# Reading a nanobody interface, one mutation at a time

Let's begin with the surface. The target is the A-factor biosynthesis hotdog domain-containing protein from unclassified Streptomyces, and the sequence here may be one domain of it. The binder, a nanobody, covers a patch built mostly from strands: Arg47 to Thr49, Ala65 to Tyr67, Thr70 to Arg74, and Val81 to Arg88. A short loop, Gly68 and Arg69, interrupts it. So the patch offers an aromatic ring at Tyr67, small and greasy side chains such as Val72 and Val86, exposed strand backbone, and several positively charged arginines.

Target: MDPADLRHPFLFDHETDHVPGMALLEAARQAVALRSAGRLVRPLGGRMTASHFTEHAPPAVVESAAYGRTAVFRFRQGGVVTAGGVLRYQ

Starting binder: QVQLVESGGGLVQAGGSLRLSCAASGSIRSIYLAGWYRQAPGKQRELVATISDDGSTDYADSVKGRFTISRDNAKNTVYLQMNSLKPEDTAVYYCRHFADTRYGYGDYWGQGTQVTVSS

The two are predicted to dock like this:
Amino acid sequence: MDPADLRHPFLFDHETDHVPGMALLEAARQAVALRSAGRLVRPLGGRMTASHFTEHAPPAVVESAAYGRTAVFRFRQGGVVTAGGVLRYQ
Amino acid sequence: QVQLVESGGGLVQAGGSLRLSCAASGSIRSIYLAGWYRQAPGKQRELVATISDDGSTDYADSVKGRFTISRDNAKNTVYLQMNSLKPEDTAVYYCRHFADTRYGYGDYWGQGTQVTVSS
């Protein structure tokens, strides 16, 4: 696994036409917590910007990396980056 | 293709100052997070400073009060002002950006610039 890139496919039930932003943020939080082996679990804040809707299928992959106490993340679906952002920690 | 180019490195006496610049070329729309790293010979690369798009900054303890990170969004350029330099600051300095581009968000590294602080 690339040390700067941790990929986790996420599958969502179809409750809406697209994956909600809060679900993407939760997926990003979980991916950063896993990538950091539990060091970066509860962010103090963050933001996300989407360039595309993230669809329920095919599975989206979250990629993340740490900049010290700030993590960056992006979502990729079918080779297209759909959203990205930052999470800040203490 | 996005490229980051560091400049401003060189040889300086202890107690002196240098200002590093990181200019981004290519199709960057915005820089969400920028950082400076350094790597001294025989050591692991370490984070020195970060600046986010909201202006929030963070610093390694070893440089707090001496180094200041800043950004000029109009020029897509990030700076590191290094004051009160010490020989232990000698390293190759790298910039790193997490940025929105025509291809979506990407994580980019510069090639590095040498800083040498003589006693």

Binder residues are numbered sequentially along the chain, not by an antibody scheme. The structures and the changes in binding alike come out of a computer model that judges predicted interfaces; nobody has measured them, and whether any of these designs really binds is unknown.

Each trial mutates the best design so far, which I call the template. At the outset, that is the starting binder.

## Trial 1: p.Leu33Val and p.Asp58Glu

The predicted affinity of the p.Leu33Val, p.Asp58Glu variant, set against the template, comes out ahead. Position 33 is in CDR1, where the binder's leucine packs against the target's Tyr67, Thr70 and Val72. Valine keeps the first two contacts and loses Val72. Position 58 is in CDR2, where aspartate forms a salt bridge with the target's Arg69. Glutamate keeps that bridge, packs on Gly68 and Arg69, and adds a hydrogen bond to the backbone of Arg69. A fair inference is that the longer acid suits this positively charged corner, but the two mutations arrive together and the credit stays shared. Both go into the template.

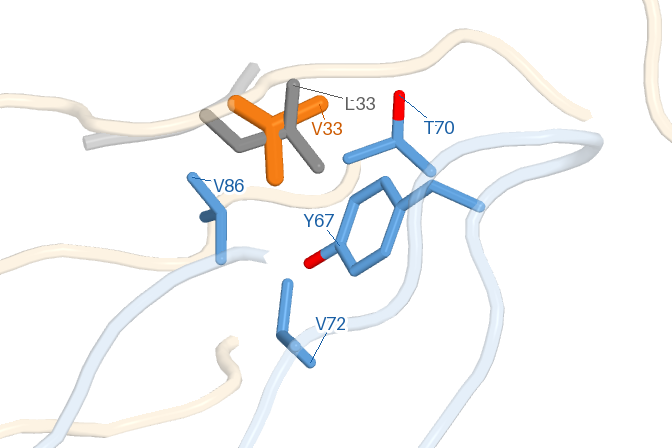
Close-up of p.Leu33Val, with the old side chain in gray, the new one in orange, and the target's Tyr67, Thr70, Val72 and Val86 in blue. Throughout, dashed lines are the polar contacts of just the one model drawn; a bond that most other predictions lack is treated as absent in the text.

## Trial 2: p.Ser56Asp and p.Arg96Gly

After p.Ser56Asp and p.Arg96Gly, the binder is predicted to hold on to the target far more loosely than the template does. Ser56, in CDR2, makes only slight contact with the target's Arg88. Arg96, at the start of CDR3, does much more: its side chain hydrogen-bonds to the backbone of the target's Ala66 and packs on Tyr67. Glycine has no side chain to do either job, which may explain much of the loss. The model finds no reliable arrangement for this variant, though, so there are no new contacts to compare, and the aspartate's share is unknown. The template stays as it was.

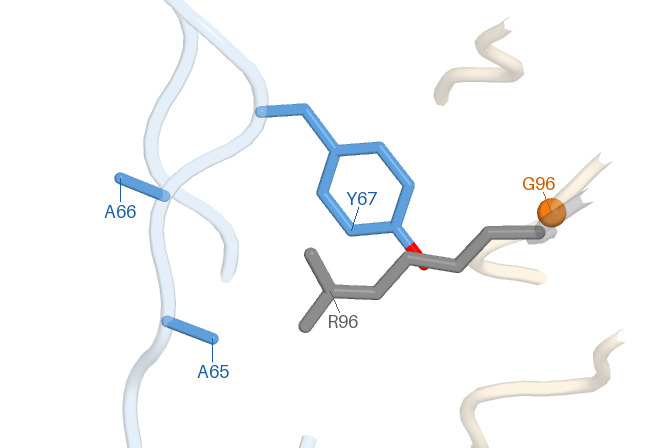
Close-up of p.Arg96Gly, with the target's Ala65, Ala66 and Tyr67.

## Trial 3: p.Arg96Lys and p.Asp107Pro

With p.Arg96Lys and p.Asp107Pro, this binder is predicted to grip the target worse. Lysine keeps the positive charge at 96 and still packs on Tyr67, but the hydrogen bond to the backbone of Ala66 is gone. At 107, late in CDR3, the template's aspartate hydrogen-bonds to Tyr67 and packs on it; proline just grazes Tyr67 and Arg74. Between them, His97 and Phe98 lose their backbone hydrogen bonds to Tyr67. New polar contacts appear elsewhere, including a salt bridge from the binder's Asp53 to the target's Arg88, yet they don't make up the difference. Proline's side chain can't form hydrogen bonds, which probably contributes, though the pair can't be separated. Neither mutation is kept.

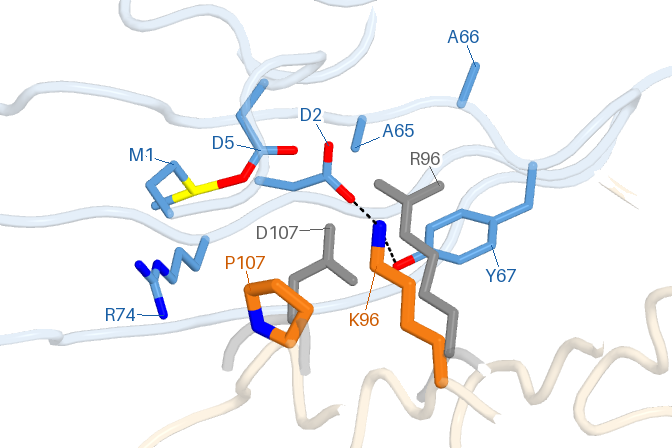
Close-up of p.Arg96Lys and p.Asp107Pro, with the target's Met1, Asp2, Asp5, Ala65, Ala66, Tyr67 and Arg74.

## Trial 4: p.Glu58Asn

If p.Glu58Asn goes ahead, the template is predicted to be by far the better binder of the target. This mutation stands alone, so the result belongs to position 58. The template's glutamate packs on the target's Gly68 and Arg69, hydrogen-bonds to the backbone of Arg69, and forms a salt bridge with its side chain. Asparagine is polar but uncharged, so it can't form that salt bridge, and this is the likeliest reason for the drop. Again the model settles on no dependable placement, so what asparagine would touch remains open. Glu58 stays.

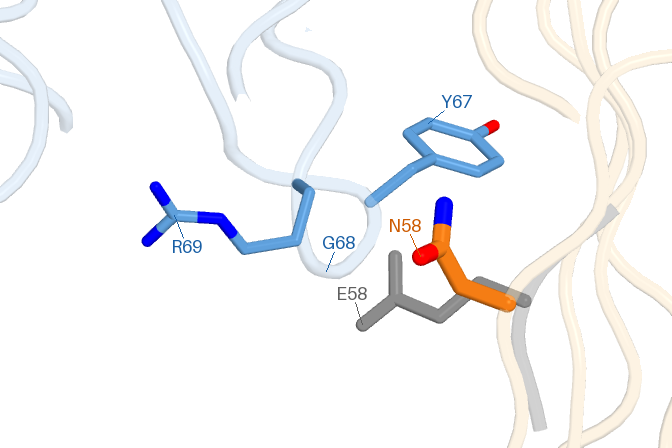
Close-up of p.Glu58Asn, with the target's Tyr67, Gly68 and Arg69.

## Trial 5: p.Val33Lys

The predicted affinity of the p.Val33Lys variant, set against the template, comes out far behind. We are back in CDR1, where valine packs on the target's Tyr67 and Thr70. Lysine looks busy on paper: it still packs on Tyr67, and it gains hydrogen bonds to the Tyr67 backbone and to Thr70. Meanwhile CDR3 rearranges. His97 and Phe98 lose their backbone hydrogen bonds to Tyr67, and Asp107 loses its own bond to that residue. One plausible reading is that a charged side chain fits poorly among the mostly uncharged neighbors here. The lesson is useful: more hydrogen bonds at one position need not mean a better interface. Val33 stays.

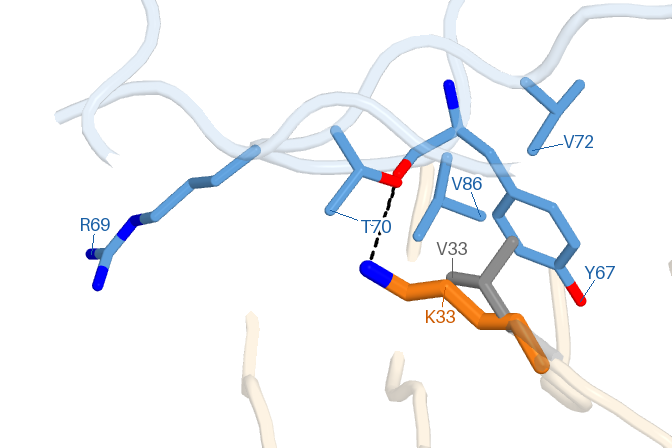
Close-up of p.Val33Lys, with the target's Tyr67, Arg69, Thr70, Val72 and Val86.

## Trial 6: p.Tyr32Trp and p.Ser52Thr

After p.Tyr32Trp and p.Ser52Thr, the binder is predicted to hold on to the target more tightly than the template does. In CDR1, the template's Tyr32 packs on the target's Val86 alone. Tryptophan reaches Arg47, Thr49, Gly85 and Val86. In CDR2, Ser52 makes slight contact with Thr70, and threonine adds an equally slight one with Arg88. Tryptophan's larger aromatic surface offers a sensible explanation, since the contacts at 32 change most, but no variant here tests either mutation alone. Both are carried forward, and the template now has Trp32 and Thr52.

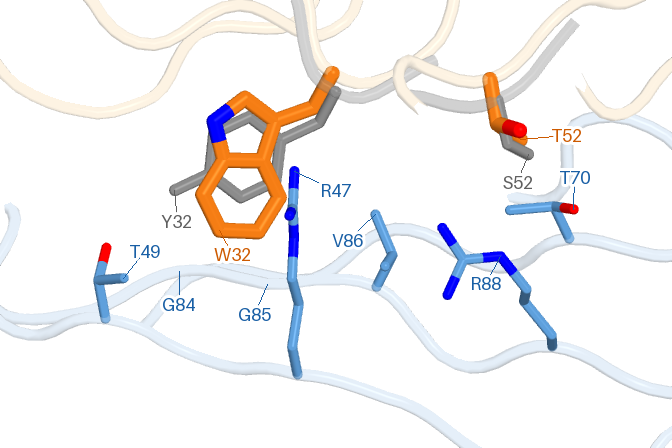
Close-up of p.Tyr32Trp and p.Ser52Thr, with the target's Arg47, Thr49, Thr70, Gly84, Gly85, Val86 and Arg88.

## Trial 7: p.Arg96Trp and p.His97Ile

With p.Arg96Trp and p.His97Ile, this binder is predicted to grip the target far worse. Tryptophan at 96 packs on Tyr67 and hydrogen-bonds to it, but the template arginine's bond to the backbone of Ala66 disappears. Next door, His97 uses its backbone to hydrogen-bond to Tyr67, and isoleucine keeps no steady contact at all. The disturbance spreads: Phe98 loses both its backbone bond to Tyr67 and its packing there. Tryptophan lacks arginine's positive charge and brings a different shape, so it may be a poor stand-in, although the histidine change is tangled up in the same result. The template keeps Arg96 and His97.

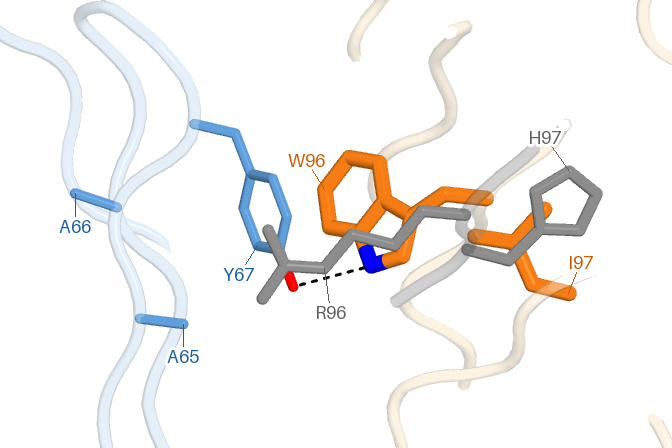
Close-up of p.Arg96Trp and p.His97Ile, with the target's Ala65, Ala66 and Tyr67.

## Trial 8: p.Trp32Asp and p.Gly104Ser

If p.Trp32Asp and p.Gly104Ser go ahead, the template is predicted to be the better binder of the target. Trp32 packs on Arg47, Thr49, Gly85 and Val86. Aspartate gives up that broad contact for a salt bridge with the target's Arg74, and the whole binder shifts on the surface. Gly104, in CDR3, lightly touches Val81; serine brushes Arg7, Glu63 and Arg76 instead. In the new placement Glu58 loses its salt bridge with Arg69. So a small acid finds an arginine here, but probably can't replace the aromatic surface it removes. With two mutations and a shifted pose, that remains tentative. Neither is adopted.

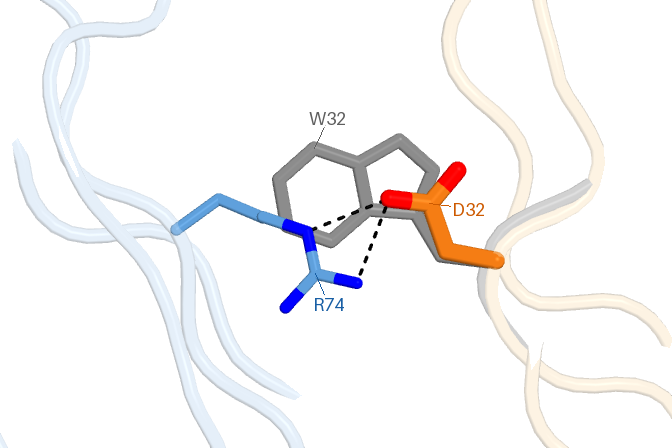
Close-up of p.Trp32Asp, with the old binder laid onto the new pose and the target's Arg74.

## Trial 9: p.Thr52Asn and p.Asp107Phe

The predicted affinity of the p.Thr52Asn, p.Asp107Phe variant, set against the template, comes out behind. At 52 little happens: threonine and asparagine both make slight contact with Thr70 and Arg88. At 107 a lot happens. Aspartate's hydrogen bond to Tyr67 is replaced by phenylalanine packing on Pro3, Glu63, Ser64, Ala65, Val72 and Arg74. That is far more contact, yet Arg96 loses both its side-chain bond to the Ala66 backbone and its packing on Tyr67. Perhaps the bulky ring crowds out neighbors that matter more. The template keeps Thr52 and Asp107.

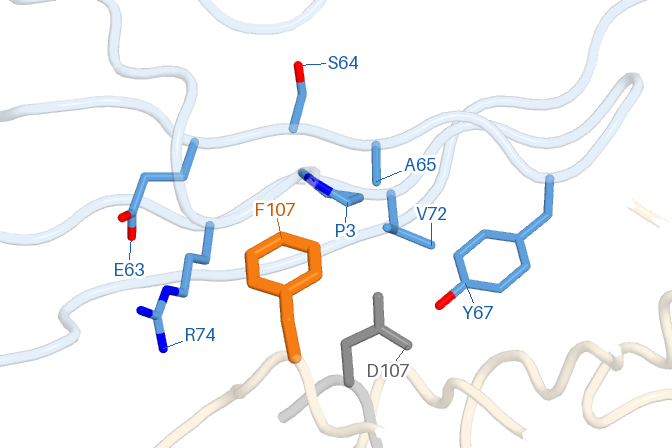
Close-up of p.Asp107Phe, with the target's Pro3, Glu63, Ser64, Ala65, Tyr67, Val72 and Arg74.

## Trial 10: p.Phe98Val

After p.Phe98Val, the binder is predicted to hold on to the target far more loosely than the template does. Phe98 sits in CDR3, packing on the target's Tyr67 and Val72 while its backbone hydrogen-bonds to Tyr67. Valine is also hydrophobic, but it is smaller and has no ring, and it packs only on Ala65. The pose shifts too, and Trp32 leaves Arg47, Thr49 and Gly85. Since this is a single mutation, the loss traces to position 98, and the missing aromatic bulk is the natural suspect. Phe98 stays.

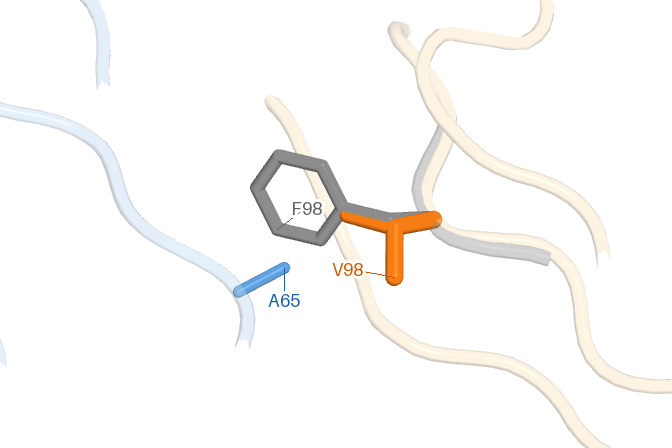
Close-up of p.Phe98Val, with the old binder laid onto the new pose and the target's Ala65.

## Trial 11: p.Gly35Val and p.Asp107Gln

With p.Gly35Val and p.Asp107Gln, this binder is predicted to grip the target far worse. Gly35, at the end of CDR1, lightly touches Tyr67; valine packs on it. At 107, glutamine packs on Arg74 and loses aspartate's hydrogen bond to Tyr67. The pose shifts, costing Val33 and Thr50 their packing on Tyr67 and Arg96 its bond to the Ala66 backbone. Added bulk at 35 may push the binder out of place, but the glutamine could equally be involved. The template is unchanged.

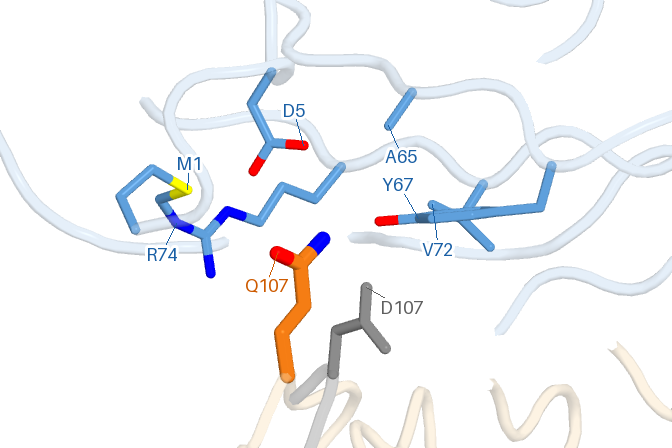
Close-up of p.Asp107Gln, with the target's Met1, Asp5, Ala65, Tyr67, Val72 and Arg74.

## Trial 12: p.Gly35Leu and p.Gly106Ser

If p.Gly35Leu and p.Gly106Ser go ahead, the template is predicted to be much the better binder of the target. Leucine, like valine before it, packs on Tyr67 where glycine only grazes it. In CDR3, Gly106 has a slight contact with Arg74, which serine loses. The pose shifts once more, and Glu58 loses its packing, hydrogen bond and salt bridge at Arg69. Size at 35 is again a reasonable suspect, and again a second mutation clouds the view. Both glycines stay.

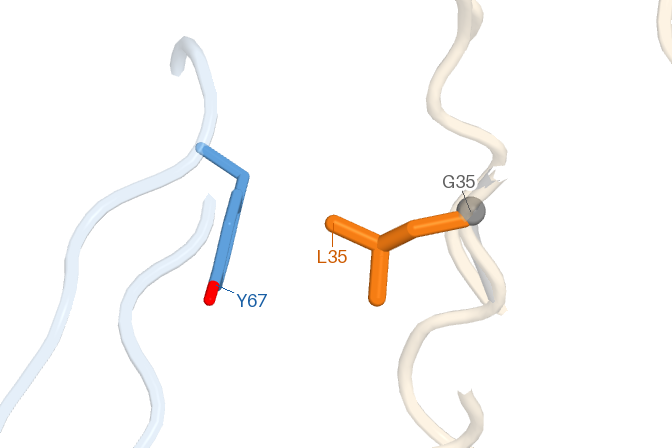
Close-up of p.Gly35Leu, with the old binder laid onto the new pose and the target's Tyr67.

## Trial 13: p.Gly106Leu

The predicted affinity of the p.Gly106Leu variant, set against the template, comes out behind. Here position 106 is tested alone. Glycine and leucine both make only slight contact with the target's Arg74, and Asp107 even gains packing on Tyr67. The contacts simply don't explain the loss. Gly106 stays.

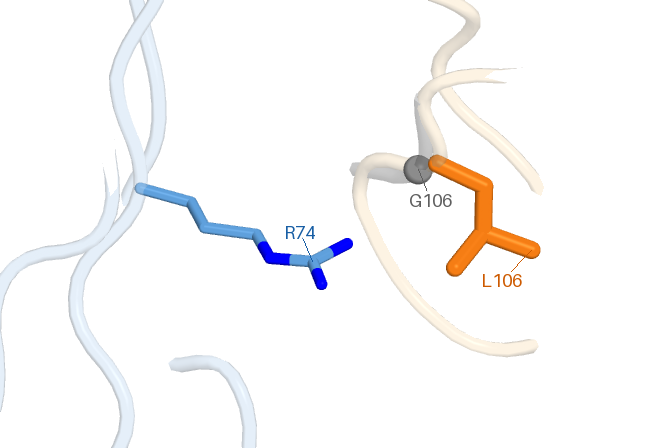
Close-up of p.Gly106Leu, with the target's Arg74.

## Trial 14: p.Tyr105Phe

After p.Tyr105Phe, the binder is predicted to hold on to the target more tightly than the template does. Tyr105, in CDR3, hydrogen-bonds to Thr49 and packs on Arg74, Ala83 and Gly84, while its backbone bonds to Arg74. Phenylalanine gives up the bond to Thr49 but packs on that residue instead. It keeps Ala83, Gly84 and the backbone bond. All that leaves is one hydroxyl group, so the ring seems to matter more here than the polar tip. This is a clean, single result, and Phe105 joins the template.

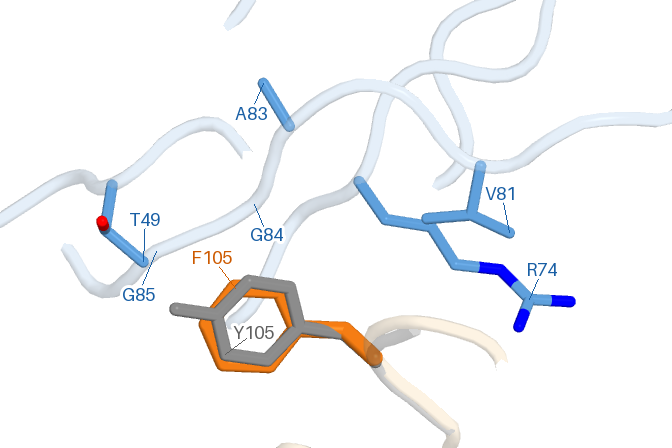
Close-up of p.Tyr105Phe, with the target's Thr49, Arg74, Val81, Ala83, Gly84 and Gly85.

## Trial 15: p.Asp54Ser and p.Arg102Glu

With p.Asp54Ser and p.Arg102Glu, this binder is predicted to grip the target about the same. Asp54, in CDR2, barely reaches Arg88, and serine loses even that. Arg102, in CDR3, has no steady contact with the target before or after its charge is reversed. Little is at stake at either position, which fits the flat result. The template is left alone.

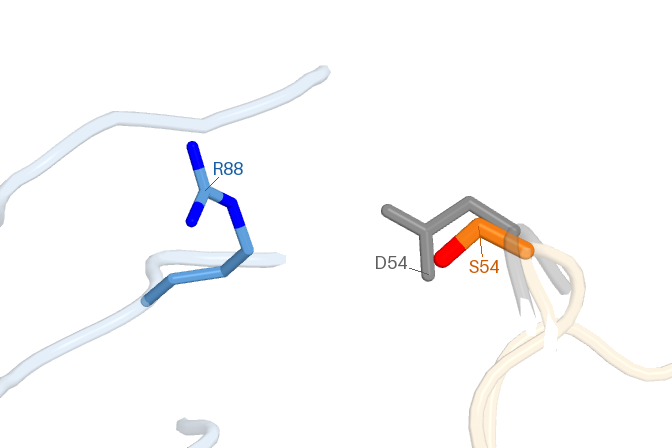
Close-up of p.Asp54Ser, with the target's Arg88.

## Trial 16: p.Arg102Glu and p.Tyr103Glu

If p.Arg102Glu and p.Tyr103Glu go ahead, the template is predicted to be matched as a binder of the target. Position 102 again touches nothing steadily. Its neighbor Tyr103 makes a slight contact with Val81, and so does glutamate. This part of CDR3 appears to sit at the margin of the interface. Neither mutation is carried forward.

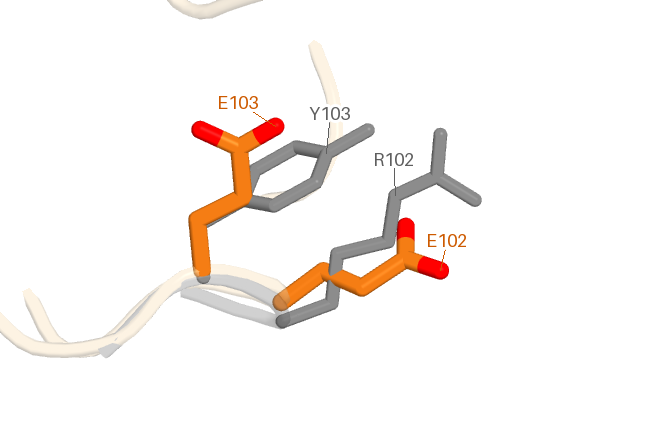
Close-up of p.Arg102Glu and p.Tyr103Glu, with no target residue close enough to be drawn.

## Trial 17: p.Tyr103Glu

The predicted affinity of the p.Tyr103Glu variant, set against the template, comes out even. Alone, the mutation preserves the same slight contact with Val81. Losing an aromatic ring here seems to cost nothing, presumably because the ring does so little at the interface. The template keeps Tyr103.

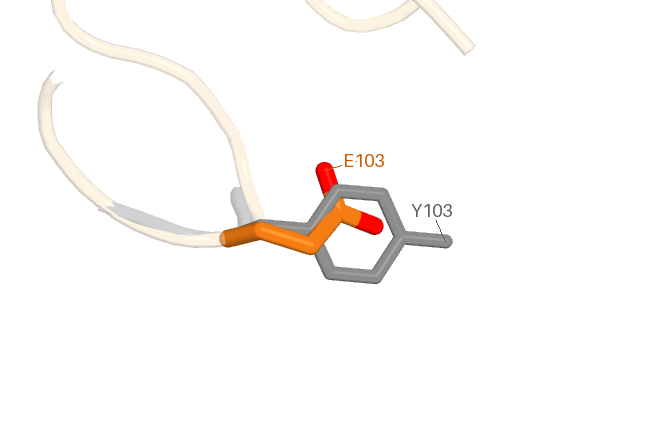
Close-up of p.Tyr103Glu, with no target residue close enough to be drawn.

## The design we end with

The overall best is the template from trial 14, carrying p.Tyr32Trp, p.Leu33Val, p.Ser52Thr, p.Asp58Glu and p.Tyr105Phe. It is predicted to bind far better than the starting binder.

Final binder: QVQLVESGGGLVQAGGSLRLSCAASGSIRSIWVAGWYRQAPGKQRELVATITDDGSTEYADSVKGRFTISRDNAKNTVYLQMNSLKPEDTAVYYCRHFADTRYGFGDYWGQGTQVTVSS

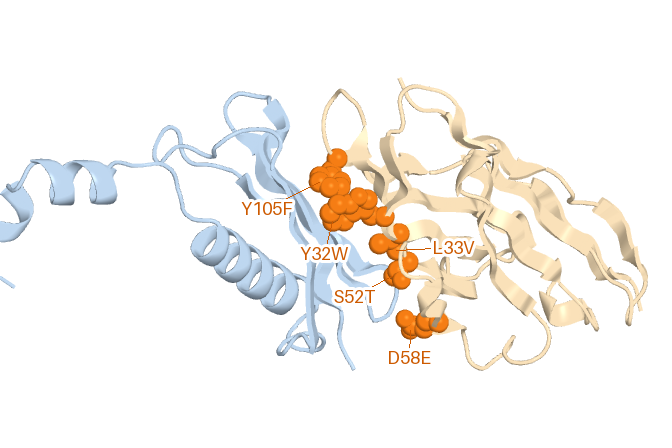
The whole final complex, with the target in pale blue, the binder in pale orange, and the side chains that differ from the start as orange spheres.

## What this target wants from a binder

The predictions favor a binder that gathers around the target's Tyr67. Phe98 is the clearest anchor: keep a large aromatic there, because valine alone is costly. Position 105 also favors an aromatic ring, and phenylalanine is preferred to tyrosine. At 32, tryptophan looks good and aspartate poor, though both were tested with a partner.

Position 33 favors a modest hydrophobic side chain; avoid lysine. Position 58 wants an acid facing Arg69. Asparagine fails there on its own, while the preference for glutamate over aspartate rests on a paired trial.

Keep Arg96, whose side chain reaches the Ala66 backbone, and Asp107, which bonds to Tyr67. Every replacement tried at either position is predicted to do worse, but always in company, so hold those two rules a little loosely. The same caution covers Gly35, where larger side chains coincide with shifted poses. Gly106 is firmer, since leucine alone does worse, even if the reason is unclear.

Positions 102 and 103 tolerate glutamate, and 54 appears to accept serine. If a design needs changes for other reasons, the predictions favor making them there, at the edge, and leaving the center around Tyr67 intact.